# Shaping a nanobody against an insect DRBM domain

The target is a DRBM domain-containing protein from Neoptera, possibly a single domain of a longer chain. Its site combines helical surface with a loop, and mixes aromatic, aliphatic and charged side chains.

Target sequence: MLQSAVLKVQTFNYVQFLQEIASEQQFEVTYVDIEEKTITGKCQCLVQLSTLPVAVCHGQGGTSKEAQTEAALHALEYLKIMTRK

Starting nanobody: QVQLQESGGGLVQAGGSLRLSCAASGRTSSNIFMGWFRQAPGKEREFVATVSRGGSATVYADFVKGRFTLSRDNAKNMVYLQMNSLKPEDTAVYYCGATSDILGFRTPEEYDYWGQGTQVTVSS

Every structure and binding effect here is a computed prediction, not an experimental result. Numbering runs sequentially along each chain, without an antibody scheme. All changes are in the nanobody, and each round is compared with the parent sequence, the best design so far.

## Round 1: Thr58Leu and Ile102Gly

Q: What do Thr58Leu in CDR2 and Ile102Gly in CDR3 do?

A: Predicted affinity falls sharply, and no reliable pose emerges. Thr58 only grazes target Phe12, whereas Ile102 nestles against target Phe17, Leu76, Leu79 and Lys80. Glycine probably leaves that greasy patch uncovered, though the changes are not separated.

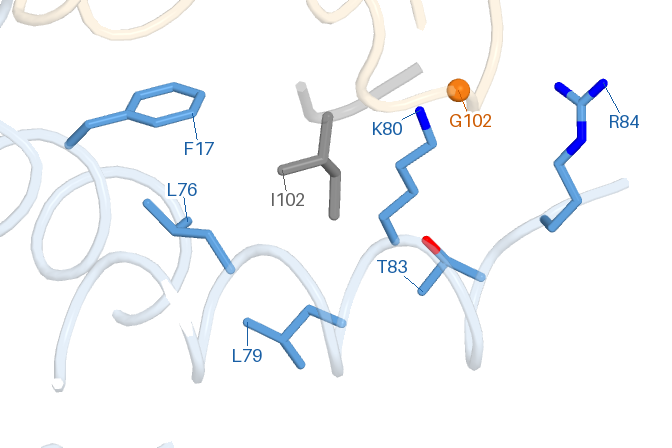
Ile102Gly, overlaid on the parent pose near target Phe17, Leu76, Leu79 and Lys80, with the old side chain gray, the new orange and the target blue. These views use one predicted model apiece and draw its polar contacts as dashes; the text counts only contacts that most of the models share.

## Round 2: Asp101Asn

Q: How does Asp101Asn in CDR3 fare?

A: Predicted affinity falls, with the pose uncertain. Asp101 forms salt bridges with target Lys80 and Arg84. Asparagine is similar in shape but neutral, suggesting that the charge matters.

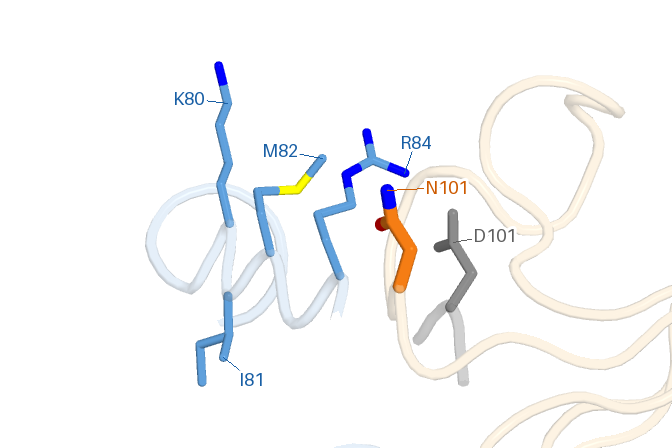
Asp101Asn beside target Lys80 and Arg84.

## Round 3: Leu103Ile and Phe105Met

Q: What about Leu103Ile with Phe105Met, both in CDR3?

A: Predicted affinity falls steeply, leaving no trustworthy pose. In the parent, Leu103 lies against target Leu73, Leu76 and Glu77, and Phe105 against target Phe12. Both replacements are hydrophobic, so shape may matter at one or both positions.

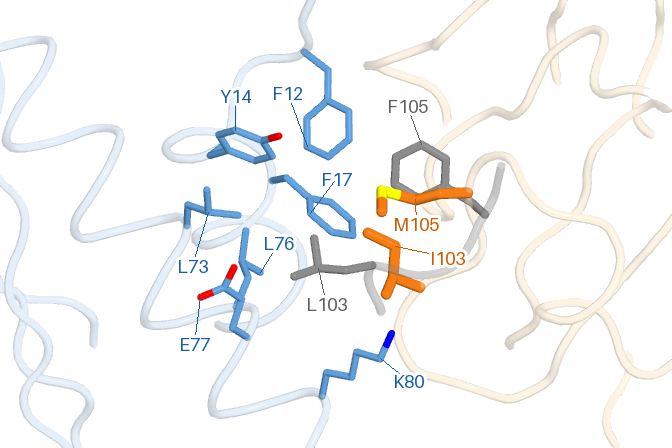
Leu103Ile and Phe105Met, overlaid on the parent pose near target Phe12, Leu73, Leu76 and Glu77.

## Round 4: Ala57Gly and Thr58Leu

Q: What follows from Ala57Gly and Thr58Leu in CDR2?

A: Predicted affinity rises greatly, and both changes enter the parent sequence. Ala57 rests on target Phe12 and Phe17, which Gly57 merely brushes. Leu58 has no lasting contact, while Leu103 gains target Tyr14. Glycine might let the loop settle differently, but neither change can claim sole credit.

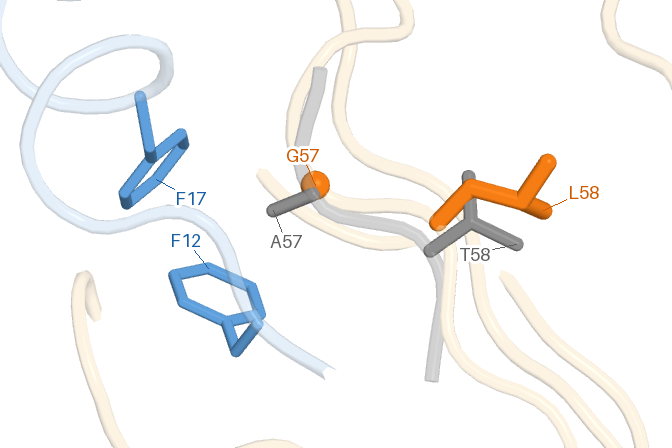
Ala57Gly and Thr58Leu near target Phe12 and Phe17.

## Round 5: Ser52His and Ile102Gln

Q: How do Ser52His in CDR2 and Ile102Gln in CDR3 compare?

A: A large fall in predicted affinity comes with an unresolved pose. Ser52 sits against target Phe17 and hydrogen-bonds to target Glu20. Histidine may crowd that spot, while glutamine brings a polar amide to Ile102's largely hydrophobic patch.

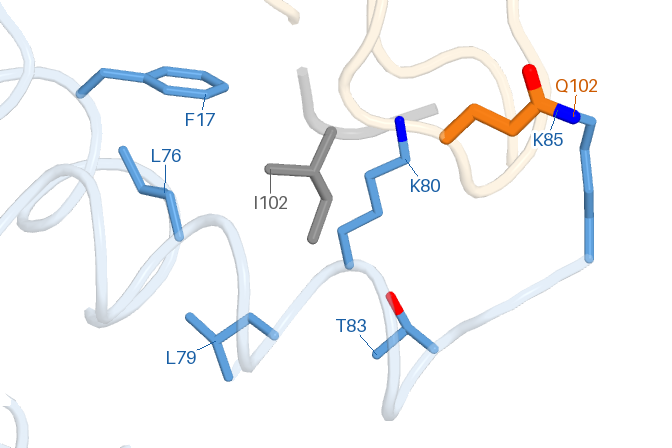
Ile102Gln, overlaid on the parent pose near target Phe17, Leu79 and Lys80.

## Round 6: Ile102Tyr and Phe105Val

Q: What happens with Ile102Tyr and Phe105Val in CDR3?

A: Predicted affinity falls heavily. Tyr102 keeps isoleucine's partners, adds target Ile21 and hydrogen-bonds to target Gln25, and nanobody Glu110 gains a salt bridge with target Lys80. However, Val105 loses target Phe12. That lost aromatic contact may outweigh the gains, although tyrosine could carry its own cost.

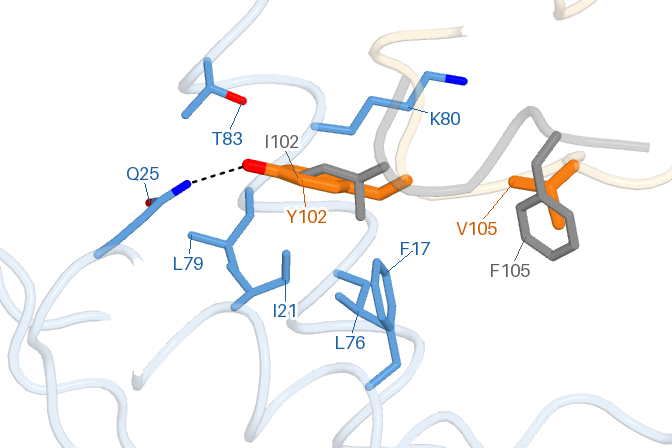
Ile102Tyr and Phe105Val, with target Phe17, Ile21, Gln25, Leu79 and Lys80.

## Round 7: Asn31Val and Val59Ala

Q: Where do Asn31Val in CDR1 and Val59Ala in CDR2 lead?

A: Predicted affinity rises, so both are carried forward. Neither residue at position 31 holds a target contact. Ala59 only skims target Phe12, where valine packed, and Ser56 loses a hydrogen bond to target Glu20. These contacts do not explain the gain.

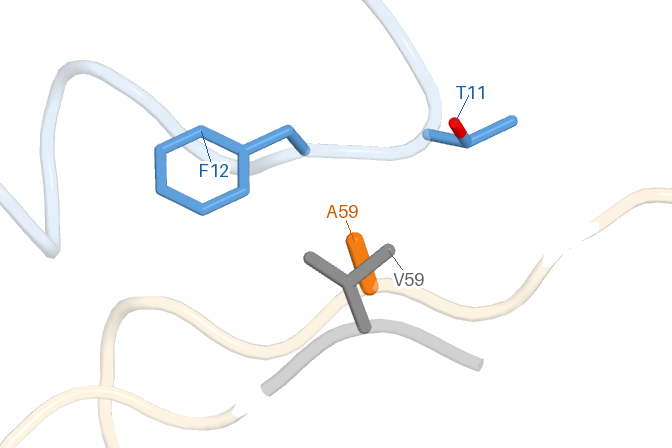
Val59Ala beside target Thr11 and Phe12.

## Round 8: Leu103Val

Q: What is the effect of Leu103Val in CDR3?

A: Predicted affinity falls. Valine keeps target Leu76 and Glu77 and picks up Lys80, but loses Tyr14 and Leu73. Leucine's reach and shape seem to matter more than a new salt bridge between nanobody Asp112 and target Lys85.

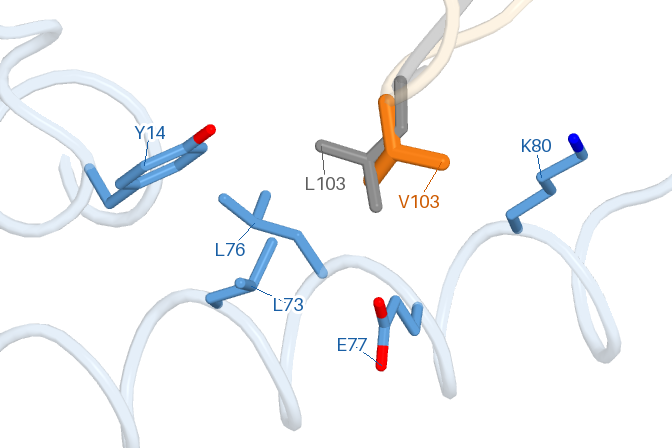
Leu103Val among target Tyr14, Leu73, Leu76, Glu77 and Lys80.

## Round 9: Ile102Val

Q: And Ile102Val, next door?

A: Here predicted affinity falls too. One carbon smaller, valine keeps target Lys80 but loses Leu76 and Leu79, while nanobody Leu103 slips off target Tyr14 and Leu73. Isoleucine's fit may help seat its neighbor.

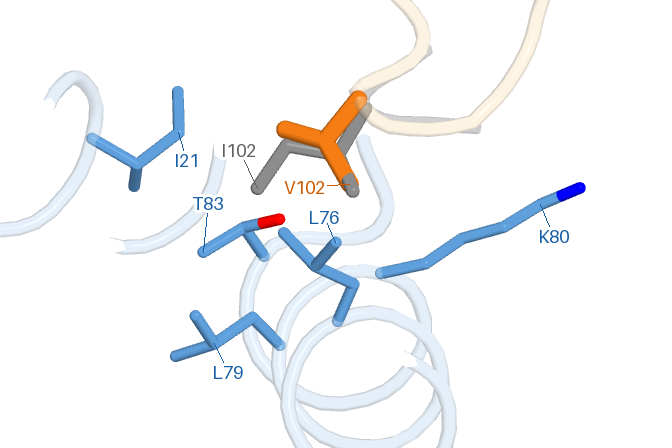
Ile102Val near target Leu76, Leu79 and Lys80.

## Round 10: Ser52Ala and Gly57Asn

Q: What do Ser52Ala and Gly57Asn bring to CDR2?

A: They bring a steep fall in predicted affinity and no dependable pose. Alanine lacks the hydroxyl that bonds to target Glu20, and asparagine adds bulk close to target Phe12 and Phe17. Either could be responsible.

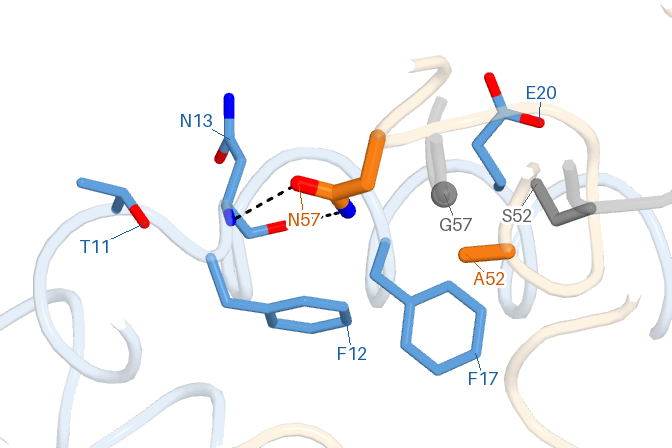
Ser52Ala and Gly57Asn near target Phe12, Phe17 and Glu20.

## Round 11: Ser52Gln and Ser56Ala

Q: How does CDR2 respond to Ser52Gln and Ser56Ala?

A: Predicted affinity falls a long way, and the model cannot place the nanobody with confidence. Both parent serines meet target Glu20, and Ser56 also leans on target Gln16. Glutamine can hydrogen-bond but may be too long for position 52; alanine's share is unknown.

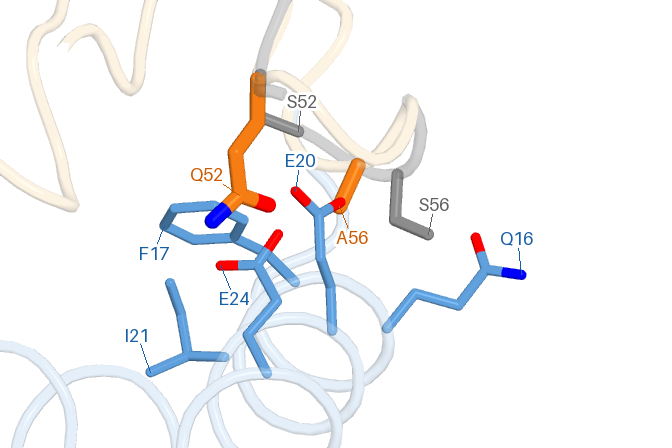
Ser52Gln and Ser56Ala, overlaid on the parent pose near target Gln16, Phe17 and Glu20.

## Round 12: Leu58Phe

Q: What does Leu58Phe do in CDR2?

A: Predicted affinity rises, and Phe58 joins the parent sequence. Leucine brushes target Thr11 and Phe12, and phenylalanine brushes only Phe12. Such faint contact leaves the gain unexplained, though the ring might support the loop's shape.

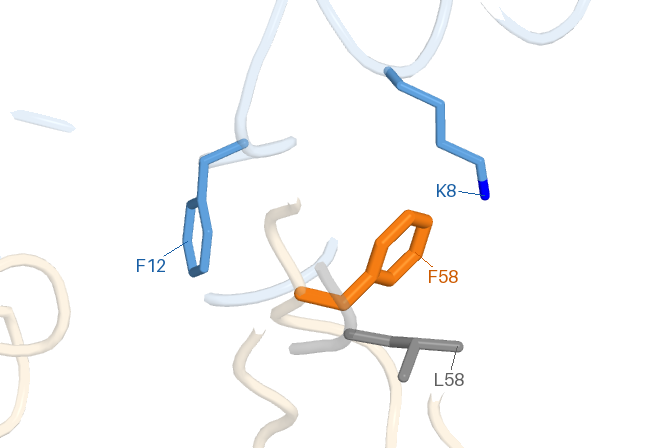
Leu58Phe near target Lys8 and Phe12.

## Round 13: Phe33Met and Gly57Ala

Q: What comes of Phe33Met in CDR1 with Gly57Ala in CDR2?

A: Predicted affinity falls markedly. Met33 retains target Phe12 and Phe17, Ala57 presses on both, and Ala59 now packs against Phe12. Ser56 trades packing on target Glu20 for a hydrogen bond. The contacts offer no clear cause; losing the ring, restoring the methyl, or both may be costly.

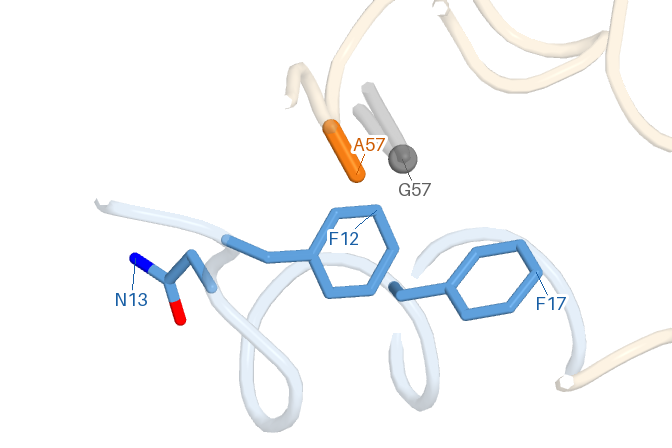
Gly57Ala beside target Phe12 and Phe17.

## Round 14: Phe33Tyr and Ser56Phe

Q: How about Phe33Tyr in CDR1 and Ser56Phe in CDR2?

A: The result is a fall in predicted affinity. Tyr33 still meets target Phe12 and Phe17, while Phe56 keeps target Gln16 and the backbone hydrogen bond to target Glu20. Unchanged partners cannot explain this, but a hydroxyl among rings, or a ring among polar groups, may fit poorly.

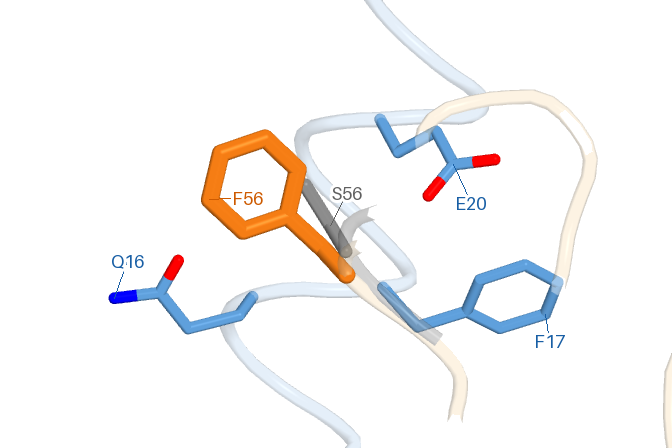
Ser56Phe beside target Gln16, Phe17 and Glu20.

## Round 15: Ile102Glu and Gly104Trp

Q: What do Ile102Glu and Gly104Trp do in CDR3?

A: Predicted affinity falls sharply, and the pose shifts. Glu102 leaves the hydrophobic patch, which probably disfavors a charge. Gly104 only grazes target Lys80, whereas Trp104 spreads over target Tyr14, Leu73 and Met82 to Arg84, hydrogen-bonding to Met82's backbone. Meanwhile, Ile32 loses target Phe17 and Asp101 loses target Lys80.

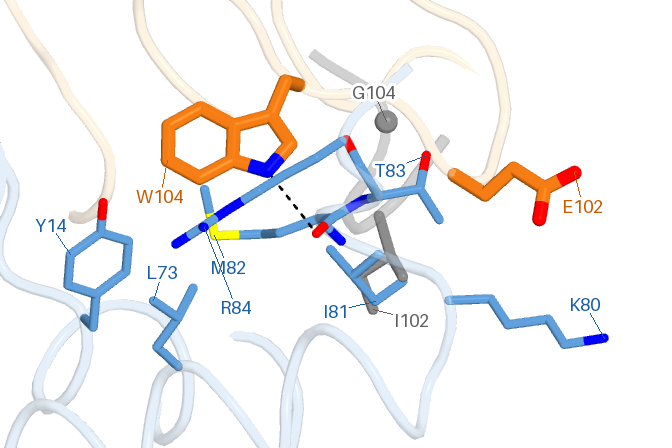
Ile102Glu and Gly104Trp, with target Tyr14, Leu73, Lys80, Met82 and Arg84.

## Round 16: Phe33Arg

Q: How does Phe33Arg in CDR1 turn out?

A: The fall in predicted affinity is large. Phe33 packs against target Phe12 and Phe17, which arginine scarcely reaches, although Leu103 gains target Lys80. This aromatic surface appears to prefer a nonpolar ring to a flexible, charged chain.

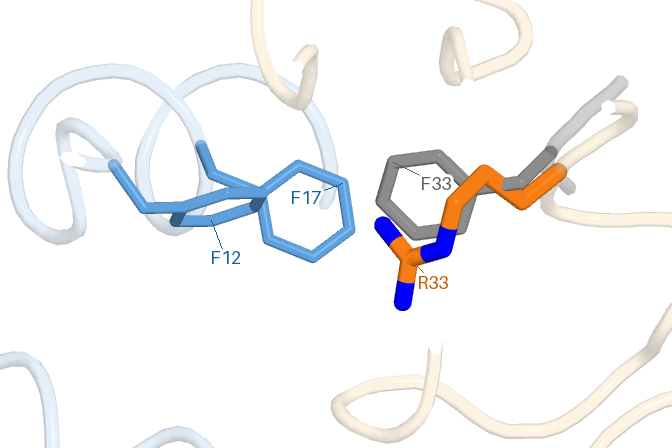
Phe33Arg beside target Phe12 and Phe17.

## The resulting design

The best design comes from round 12 and carries Asn31Val, Ala57Gly, Thr58Phe and Val59Ala. Its predicted affinity is far above the starting design's, and its interface is modelled with confidence.

Final nanobody: QVQLQESGGGLVQAGGSLRLSCAASGRTSSVIFMGWFRQAPGKEREFVATVSRGGSGFAYADFVKGRFTLSRDNAKNMVYLQMNSLKPEDTAVYYCGATSDILGFRTPEEYDYWGQGTQVTVSS

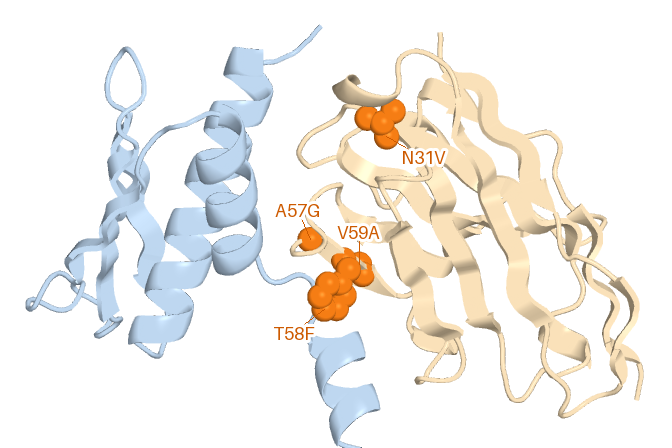
The whole final complex, with the target pale blue, the nanobody pale orange and side chains that differ from the start as orange spheres.

## What the target wants

The predictions favor closely fitted hydrophobic side chains. Nanobody Ile32, Phe33 and Phe105 cover target Phe12 and Phe17. Ile102 lies against target Phe17, Ile21, Leu76, Leu79 and Lys80, and Leu103 against target Tyr14, Leu73, Leu76 and Glu77.

They also favor specific polar partners: a small hydroxyl at Ser52 and the backbone of nanobody residues 54 to 56 for target Glu20, Arg53 for target Glu24, and a negative Asp101 for target Lys80.

The modelled gains come from the margins, with Phe58, small residues at 57 and 59, and Val31, though only Phe58 is tested alone. The predictions argue against shortening Ile102 or Leu103, neutralizing Asp101 or putting arginine at 33. Paired changes also caution against replacing Ser52 or Phe105, even when new contacts appear elsewhere.